# Side-chain swaps in a minibinder against a bacterial GFA family protein

The site on this bacterial GFA family protein poses a mixed chemical problem. Aromatic and aliphatic side chains on its strands lie beside loops rich in proline and glycine, with polar groups at the margins. A binder must cover the nonpolar surface while accommodating that rim.

Target sequence: MRRDRLAYRERTCDRARMTHSRCLCGAVTWKTDGPFQFMSHCHCSRCRKAHGTPFATYVAAPAGGFRSSGRERVGRWESSPGFFRYFCTRCGSVVPGDPWQGLVFLPAGCMEEDPGERPGAHIFVASRAPWFEIRDALPRFEAYPPGVDVPAQPDRPPPDPAGPAPRGSCLCGSVAYVVEGQPIRARNCHCSRCRKARGAAHASNLVTAVDGVRFTRGAERVASYKVPEAQFFTQTFCRACGAPVPRIDRERNFAIVPMGTLDDDPGLRPQAHIFVGSKAPWYEIADELPQYEEYAPAA

Starting binder: MSEEIKEKLDRILRKVAKDEMSDEEIERFLKELGKAYEKYRDDPEKFPYNQQIIKSMVYLAIKIVRRKRR

In silico complex, binder last:
């Protein structure tokens, strides 16, 4: 067990450690060397929508060791002027763009190995999802950390007008929905498929009855990828921007909502962590919610 | 102009990764990057580095935050 997490001052004795990453479907792969330079959690609305999660976690690595395959499957979306987000066009997973300036910035949820680096801060906490509480002791900044003296981009407005039902939308706004049914449950899933599908520490999903989600825009722009070896794992995403979007599962009689894409508070909070046996080694669960190695008990 | 900023950023990021710059030196460079970004950010054809400049500034700022918490 690593005894001293604050020993990062030592330059690193963490030698170049090869890490391997892939999107959910494996069409896009990348590997890189350390030493990894920093990690941070970003709560901005664009990160939440791109990943479908309460926050995104990125790690920086030296560009010289970065290698990637399957780049013909990489789509991109310009989320703010001059700012691009990259995704696998087959499965929707967030993937890295090309390196620049001696660094590459990697979605940490897709890594197969421990990078040896840990998150150092939460940024854009003013945009934090209302259903998610930060409970760790890391520094928190409303927008950029101190020293970054530039204006933040405002949160994107929902594409639909307000109504009685909570709204949600993908990163680009071309897919939108409302949650009309009573939420049944919400859980944080740490399984490796959820981490890769969302490029994140864990998924946060809201479950409703099968008729509880209605697409208001762009249902025809939803793509899907079913993991061939899984009985029930399908990622549904916006074809234009990669953002996860609700999945209607008529066979099991549920609708599943990636909570990071909600524009409004759904009224229900995650109630448990599941599949914590597969939790990312760089993420610490700091809340008091029940934790289950696999599935939560039915009750 | 934009190549000069790119080259300097690359050099500075390498020095910071090797722990060869003080917090004060990094803070001065952050101010320089912020000024360049504000001056050029609305002209992406002339200054196509918006995303990387901002990511680098965040990286540098968080390095200082982590050092001060020791």
């Amino acid at each position: 067990m690593r005894r001293d997490r604050l020993a990062y001052r030592e330059r690193t004795c963490d030698r170049a450690r090869m890490t391997h990453s892939r999107c959910l479907c494996g069409a896009v792969t990348w590997k890189t060397d350390g030493p990894f330079q920093f990690m941070s959690h970003c709560h901005c609305s664009r990160c939440r929508k791109a990943h479908g999660t309460p926050f995104a976690t990125y790690v920086a690595a030296p560009a010289g060791g970065f290698r990637s395959s399957g780049r013909e499957r990489v789509g991109r979306w310009e989320s703010s002027p001059g700012f691009f987000r990259y995704f696998c066009t087959r499965c929707g997973s967030v993937v890295p763009g090309d390196p620049w300036q001696g660094l590459v910035f990697l979605p940490a949820g897709c890594m197969e190995e421990d990078p040896g680096e840990r998150p150092g801060a939460h940024i854009f906490v003013a945009s934090r999802a209302p259903w998610f509480e930060i409970r760790d002791a890391l520094p928190r900044f409303e927008a950029y950390p101190p020293g970054v003296d530039v204006p933040a981009q405002p949160d994107r407005p929902p594409p639909d007008p307000a109504g009685p039902a909570p709204r949600g939308s993908c990163l680009c706004g071309s897919v939108a929905y409302v949650v009309e049914g009573q939420p049944i449950r919400a859980r944080n899933c740490h399984c490796s498929r959820c981490r890769k599908a969302r490029g994140a520490a864990h998924a946060s999903n809201l479950v409703t009855a099968v008729d509880g989600v209605r697409f208001t825009r762009g249902a025809e722009r939803v793509a899907s990828y079913k993991v061939p070896e899984a009985q029930f794992f399908t990622q549904t995403f916006c074809r234009a921007c990669g953002a996860p979007v609700p999945r209607i599962d008529r066979e099991r009689n549920f609708a599943i909502v990636p909570m990071g894409t909600l524009d409004d508070d759904p009224g229900l909070r995650p109630q448990a962590h599941i599949f914590v046996g597969s939790k990312a080694p760089w993420y610490e669960i700091a809340d008091e919610l029940p934790q289950y190695e696999e599935y939560a008990p039915a009750a | 102009m934009s190549e000069e900023i790119k080259e300097k950023l690359d050099r500075i990021l390498r020095k910071v990764a090797k722990d060869e710059m003080s917090d004060e030196e990094i803070e001065r460079f952050l101010k320089e990057l912020g000024k360049a970004y504000e001056k050029y950010r609305d002209d992406p054809e002339k200054f196509p580095y918006n995303q990387q400049i901002i990511k680098s500034m965040v990286y540098l700022a968080i390095k200082i935050v982590r050092r001060k918490r020791r």

The 70-residue binder engages mainly through its third helix, with support from the other two. All structures and binding effects here are computed, and none is an experimental finding. Each design is compared with the incumbent, the best design up to that point.

## 1. Arg66Lys

Arg66Lys is predicted to improve affinity over the starting binder. Late in helix 3, lysine keeps arginine's salt bridge to target Glu117 and also settles against Gly120, although binder Asn50 loses target Phe83. The slimmer cation may fit this loop better. This design becomes the incumbent.

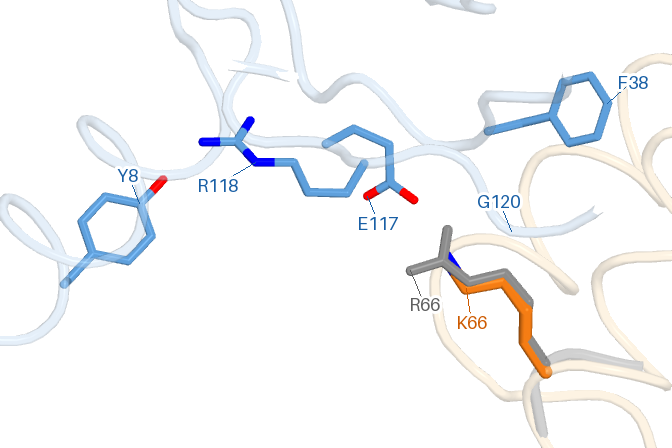
Arg66Lys near target Glu117, Arg118 and Gly120, with the old side chain gray, the new one orange and target residues blue. These views use one predicted model apiece and draw its polar contacts as dashes; the text counts only contacts that most of the models share.

## 2. Leu13Met

In this binder, Leu13Met reduces predicted binding. Leucine in helix 1 rests against target Leu103, whereas methionine only grazes it. A branched side chain probably fills this nonpolar contact better than a flexible, linear one. Leu13 stays.

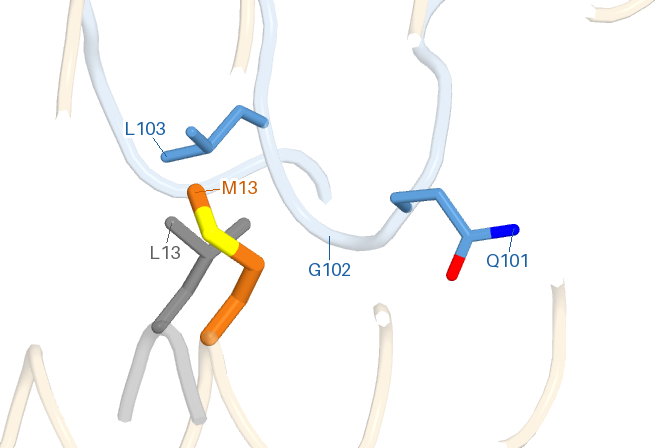
Leu13Met beside target Gln101, Gly102 and Leu103.

## 3. Arg41Ile, Phe47Ser, Gln52Tyr, Ala61Leu

Adding these swaps should make binding much weaker, and no reliable complex emerges. In the incumbent, loop residue Arg41 skims target Pro151 and Phe47 has no lasting partner, while Gln52 and Ala61 in helix 3 meet target Trp100 and Pro145, respectively. Leucine could crowd Pro145, but no swap is isolated.

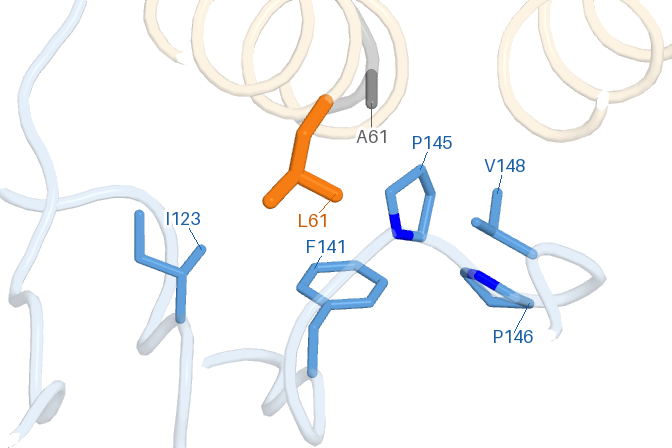
Ala61Leu among target Phe141, Pro145, Pro146 and Val148.

## 4. Asp10Tyr

Asp10Tyr sends computed affinity sharply down, leaving no dependable pose. The helix 1 aspartate only brushes target Gln101 and Gly102, so its contacts do not explain the size of the loss. An aromatic ring may be too large beside this turn.

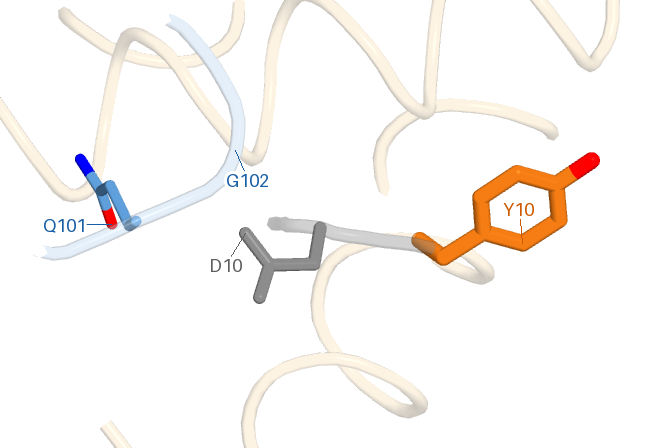
Asp10Tyr, overlaid on the earlier pose, near target Gln101 and Gly102.

## 5. Ala17Val

What Ala17Val does to predicted binding is leave it about as it is. Valine in helix 1 makes fuller contact with target Gln37 than alanine does, but extra nonpolar surface against this polar residue apparently earns little. Ala17 is retained.

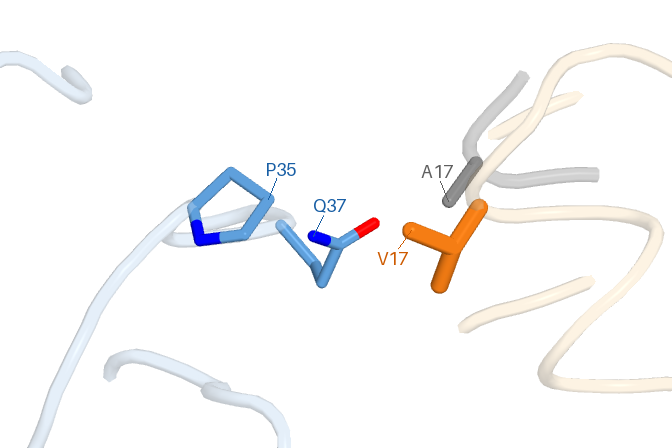
Ala17Val next to target Pro35 and Gln37.

## 6. Glu38Asp, Val58Ala, Tyr59His, Ala61Met

The binder is altered at these four positions, and its modelled grip loosens greatly, with no credible placement. Binder Glu38 had only marginal contact with target Pro151. In helix 3, however, Val58 covered target Phe38, Tyr144 and Pro145, Tyr59 met Gln37, Phe38 and Leu103, and Ala61 adjoined Pro145. Lost nonpolar packing and crowding at 61 are both plausible causes.

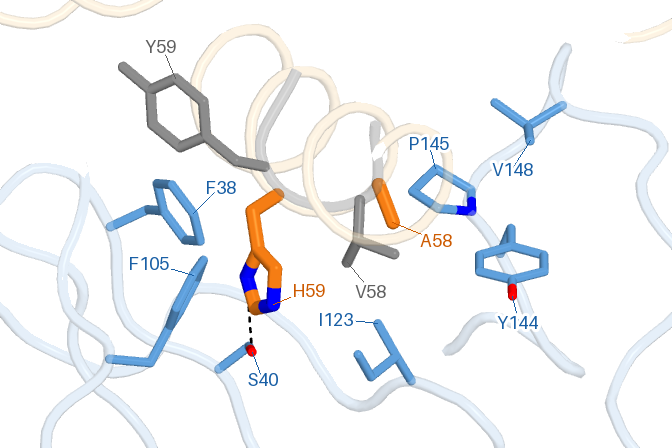
Tyr59His and Val58Ala near target Phe38, Phe105, Tyr144 and Pro145.

## 7. Phe47Leu, Tyr49Met, Gln51Ala, Ala61Gly

These helix 3 swaps are predicted to improve affinity over the incumbent. Leu47 finds target Pro81, where phenylalanine had no stable contact. Ala51 lies against target Gly82 and Phe83, giving up glutamine's hydrogen bond to the Phe84 backbone. Met49 relinquishes target Trp100, and Gly61 only skims Pro145 and Pro146.

Elsewhere, binder Tyr37 gains target Pro151, and binder Tyr59 loses its hydrogen bond to target Gln37. Smaller side chains may let the helix seat better, although credit cannot be divided. All four swaps are carried forward.

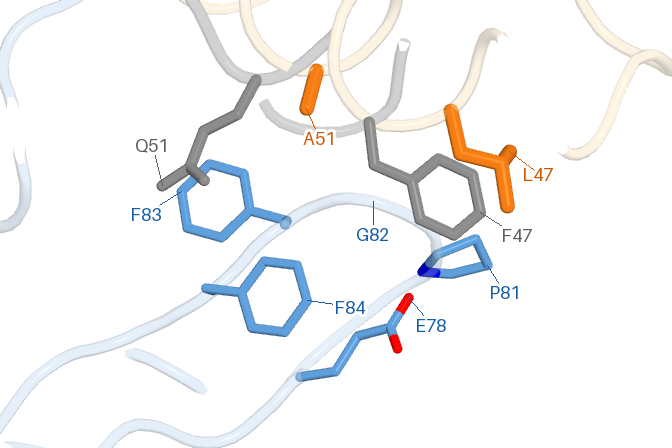
Gln51Ala and Phe47Leu beside target Pro81, Gly82, Phe83 and Phe84.

## 8. Ala51Gln, Gln52Arg, Lys63Arg, Lys66Arg

In this binder, these swaps reduce computed binding. Gln51 keeps alanine's partners, but Arg52 largely withdraws from target Trp100. Arg63 and Arg66 both form hydrogen bonds with target Gln37, and Arg66 retains the Glu117 salt bridge. Meanwhile, binder Leu9 and Leu13 lose target Trp100 and Leu103. The added polar contacts seemingly fail to repay the lost packing, and the incumbent stands.

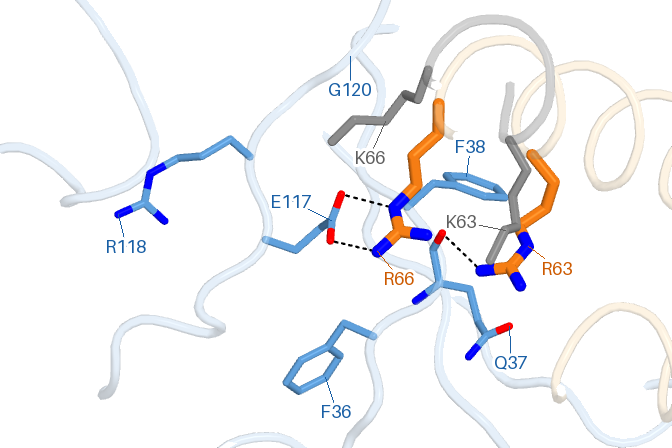
Lys66Arg and Lys63Arg near target Gln37, Phe38 and Glu117.

## 9. Leu30Tyr, Pro48Arg, Gln52Leu, Lys55Phe

Adding this set should weaken binding severely, and the complex cannot be modelled with confidence. Previously, Leu30 in helix 2 met target Gly147. In helix 3, Pro48 grazed target Gly82, Gln52 met Trp100, and Lys55 lay along Phe83 and Phe105. The new rings may not fit, but the cause is unresolved.

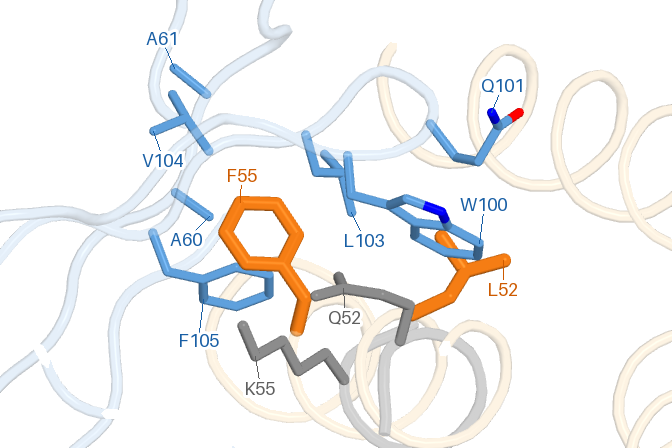
Lys55Phe and Gln52Leu, overlaid on the earlier pose, near target Trp100, Leu103 and Phe105.

## 10. Leu9Phe

Leu9Phe brings predicted affinity down. Leucine in helix 1 leans on target Trp100, whereas phenylalanine holds no persistent contact. A new hydrogen bond from binder Asp10 to the target Gly102 backbone does not compensate. The rigid ring probably cannot occupy leucine's place, and Leu9 stays.

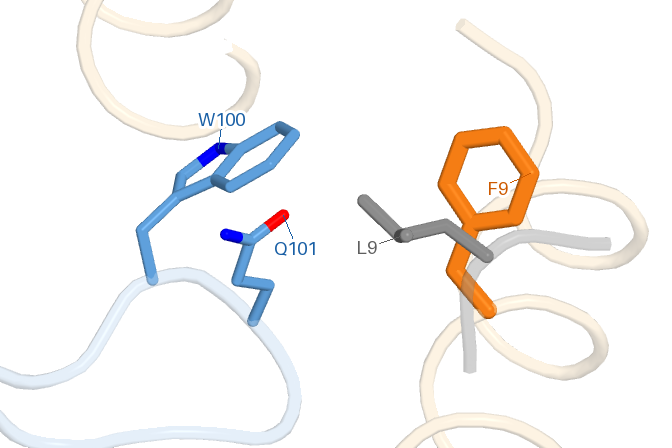
Leu9Phe beside target Trp100 and Gln101.

## 11. Lys55Leu

The expected effect of Lys55Leu is to leave binding essentially unchanged. Both side chains contact target Phe83 and Phe105, suggesting that lysine serves here through its hydrocarbon portion rather than its charge. The incumbent keeps Lys55.

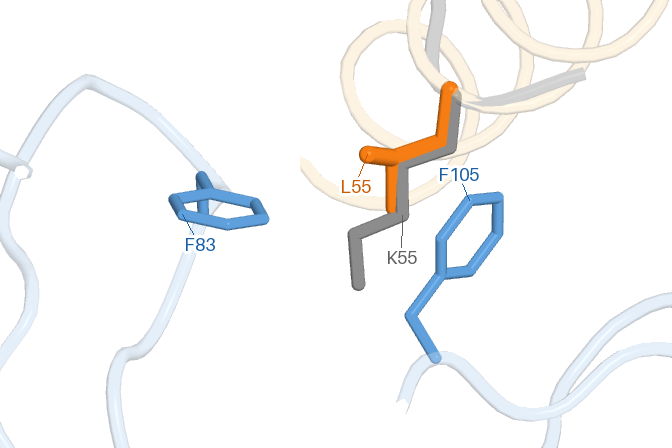
Lys55Leu against target Phe83 and Phe105.

## 12. Met1Phe, Asp10His, Ala17Gly, Lys55Arg

With these swaps, the binder's predicted grip is greatly loosened, and no trustworthy pose remains. Met1 had no regular partner, Asp10 bordered target Gln101 and Gly102, Ala17 made a backbone hydrogen bond to target Gln37, and Lys55 met Phe83 and Phe105. A ring at 10 is suspect given design 4, although glycine could also destabilize helix 1.

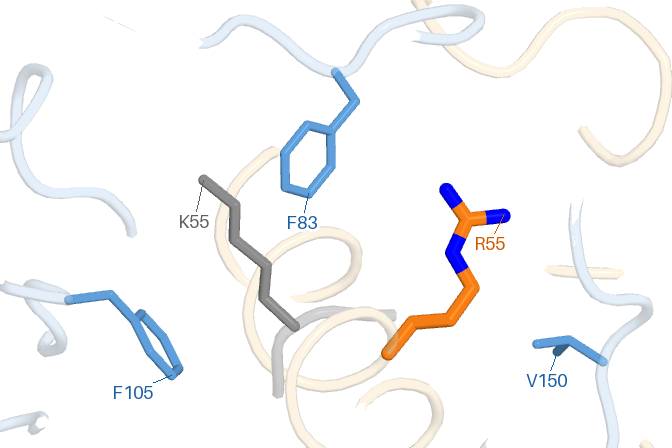
Lys55Arg, overlaid on the earlier pose, near target Phe83, Phe105 and Val150.

## 13. Tyr37Gly, Ala51Tyr, Tyr59Phe, Gly61Met

Predicted affinity declines steeply from the incumbent with this set, and the binder shifts position. Gly37 in helix 2 loses target Val150 and Pro151. Tyr51 leaves target Gly82 and Phe83 for glancing contacts with Ser80, Pro81 and Gln153. Phe59 loses tyrosine's partners, target Phe38, Ala60, Leu103 and Phe105, and Met61 finds none. Added bulk may displace helix 3, so the loss cannot be assigned to the missing hydroxyl at 59.

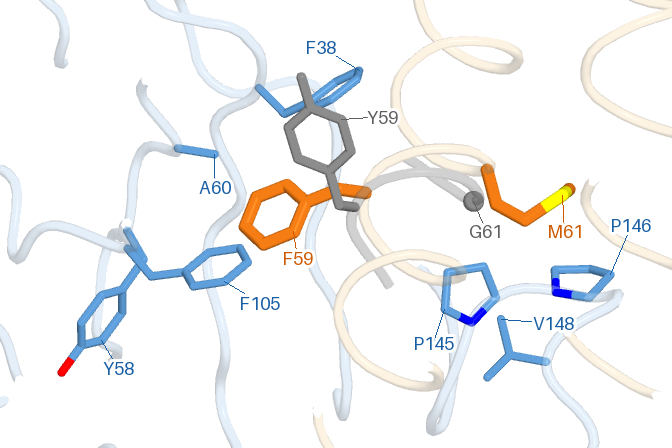
Tyr59Phe and Gly61Met near target Phe38, Phe105, Pro145 and Pro146.

## 14. Lys63Asn

In this binder, Lys63Asn reduces modelled binding. Both residues sit only loosely against target Gln37, so direct contacts explain little. Binder Tyr59 regains its hydrogen bond to Gln37 while binder Ala17 loses its own, a possibly unfavorable trade. Asparagine is also a poorer helix former. Lys63 remains.

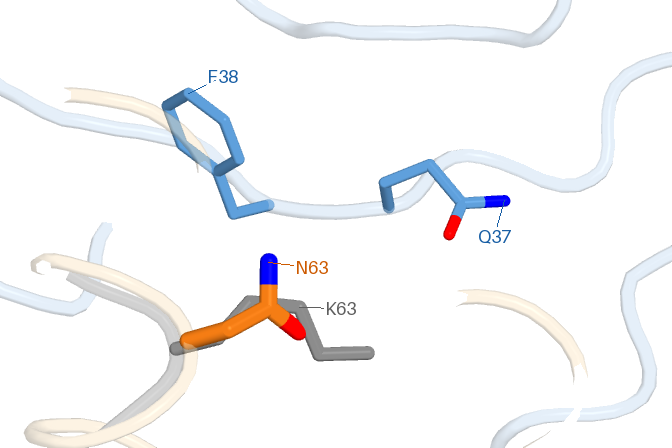
Lys63Asn beside target Gln37 and Phe38.

## 15. Val58Ala

Adding Val58Ala should make binding far weaker. Valine in mid-helix 3 spans target Phe38, Tyr144 and Pro145, while alanine reaches only Tyr144, probably leaving a cavity. Binder Lys63 gains a hydrogen bond to target Gln37, but binder Lys6 and Lys66 lose Gln101 and Gly120. This swap alone could account for much of the loss in design 6.

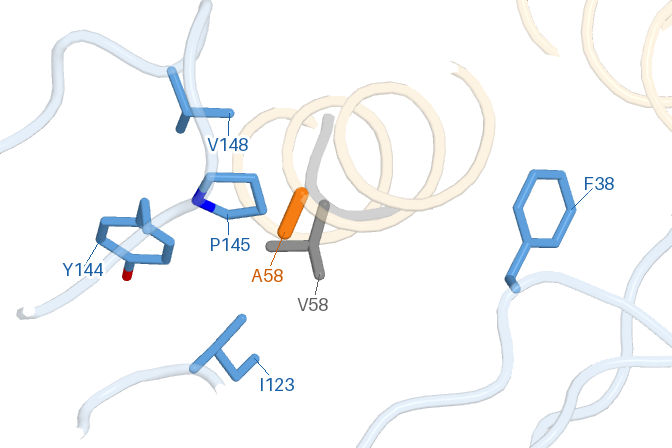
Val58Ala among target Phe38, Ile123, Tyr144 and Pro145.

## 16. Gln52Ile, Met57Trp, Tyr59Ile, Arg69Phe

These swaps drive computed affinity far down, without a convincing bound arrangement. All replace contacting residues of helix 3: Gln52 at target Trp100, Met57 at Val148 and Val150, Tyr59 at Phe38, Ala60, Leu103 and Phe105, and Arg69 at Pro139. Hydrophobicity apparently cannot substitute for shape, although the individual effects are unknown.

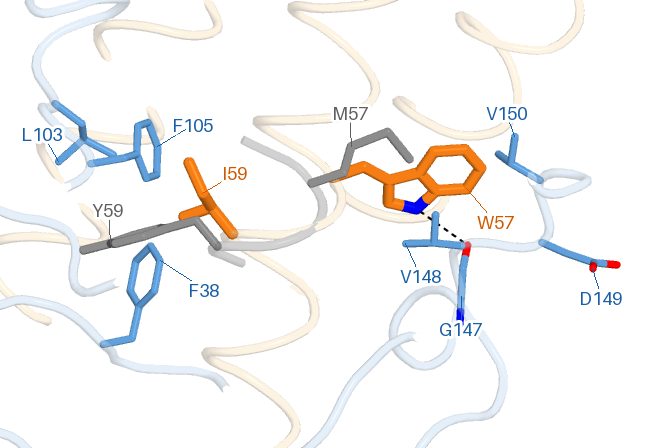
Tyr59Ile and Met57Trp near target Phe38, Phe105, Val148 and Val150.

## The best design and what the target favors

Design 7 is the best overall, with stronger predicted binding than the start. It carries Phe47Leu, Tyr49Met, Gln51Ala, Ala61Gly and Arg66Lys.

Final binder: MSEEIKEKLDRILRKVAKDEMSDEEIERFLKELGKAYEKYRDDPEKLPMNAQIIKSMVYLGIKIVKRKRR

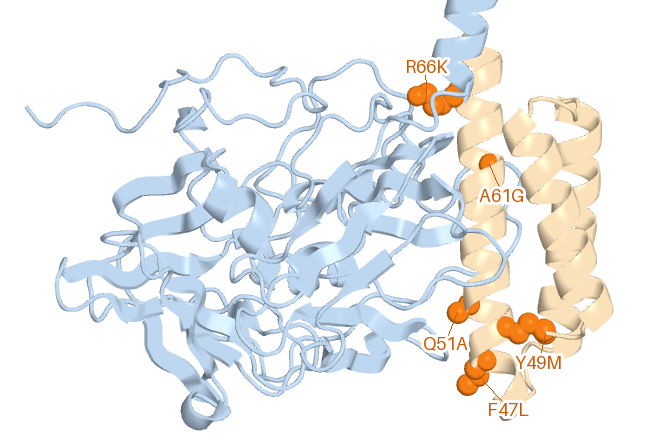
The final complex, with the target pale blue, the binder pale orange and side chains that differ from the start as orange spheres.

The predictions favor closely fitted nonpolar packing along binder helix 3. Val58 is the clearest anchor, against target Phe38, Tyr144 and Pro145, with binder Ile54, Met57, Tyr59 and Ile62 extending the contact. Position 55 accepts lysine or leucine against target Phe83 and Phe105. In helix 1, leucines at 9 and 13 suit target Trp100 and Leu103. At the rim, lysine is preferred to arginine at 66, opposite target Glu117, and to asparagine at 63.

Evidence from grouped swaps, which is less certain, favors leucine at 47, small residues at 51 and 61, and keeping Tyr37, Gln52 and Tyr59. The predictions argue against shrinking Val58, placing aromatic rings at 9 or 10, and trading nonpolar fit for extra hydrogen bonds to target Gln37.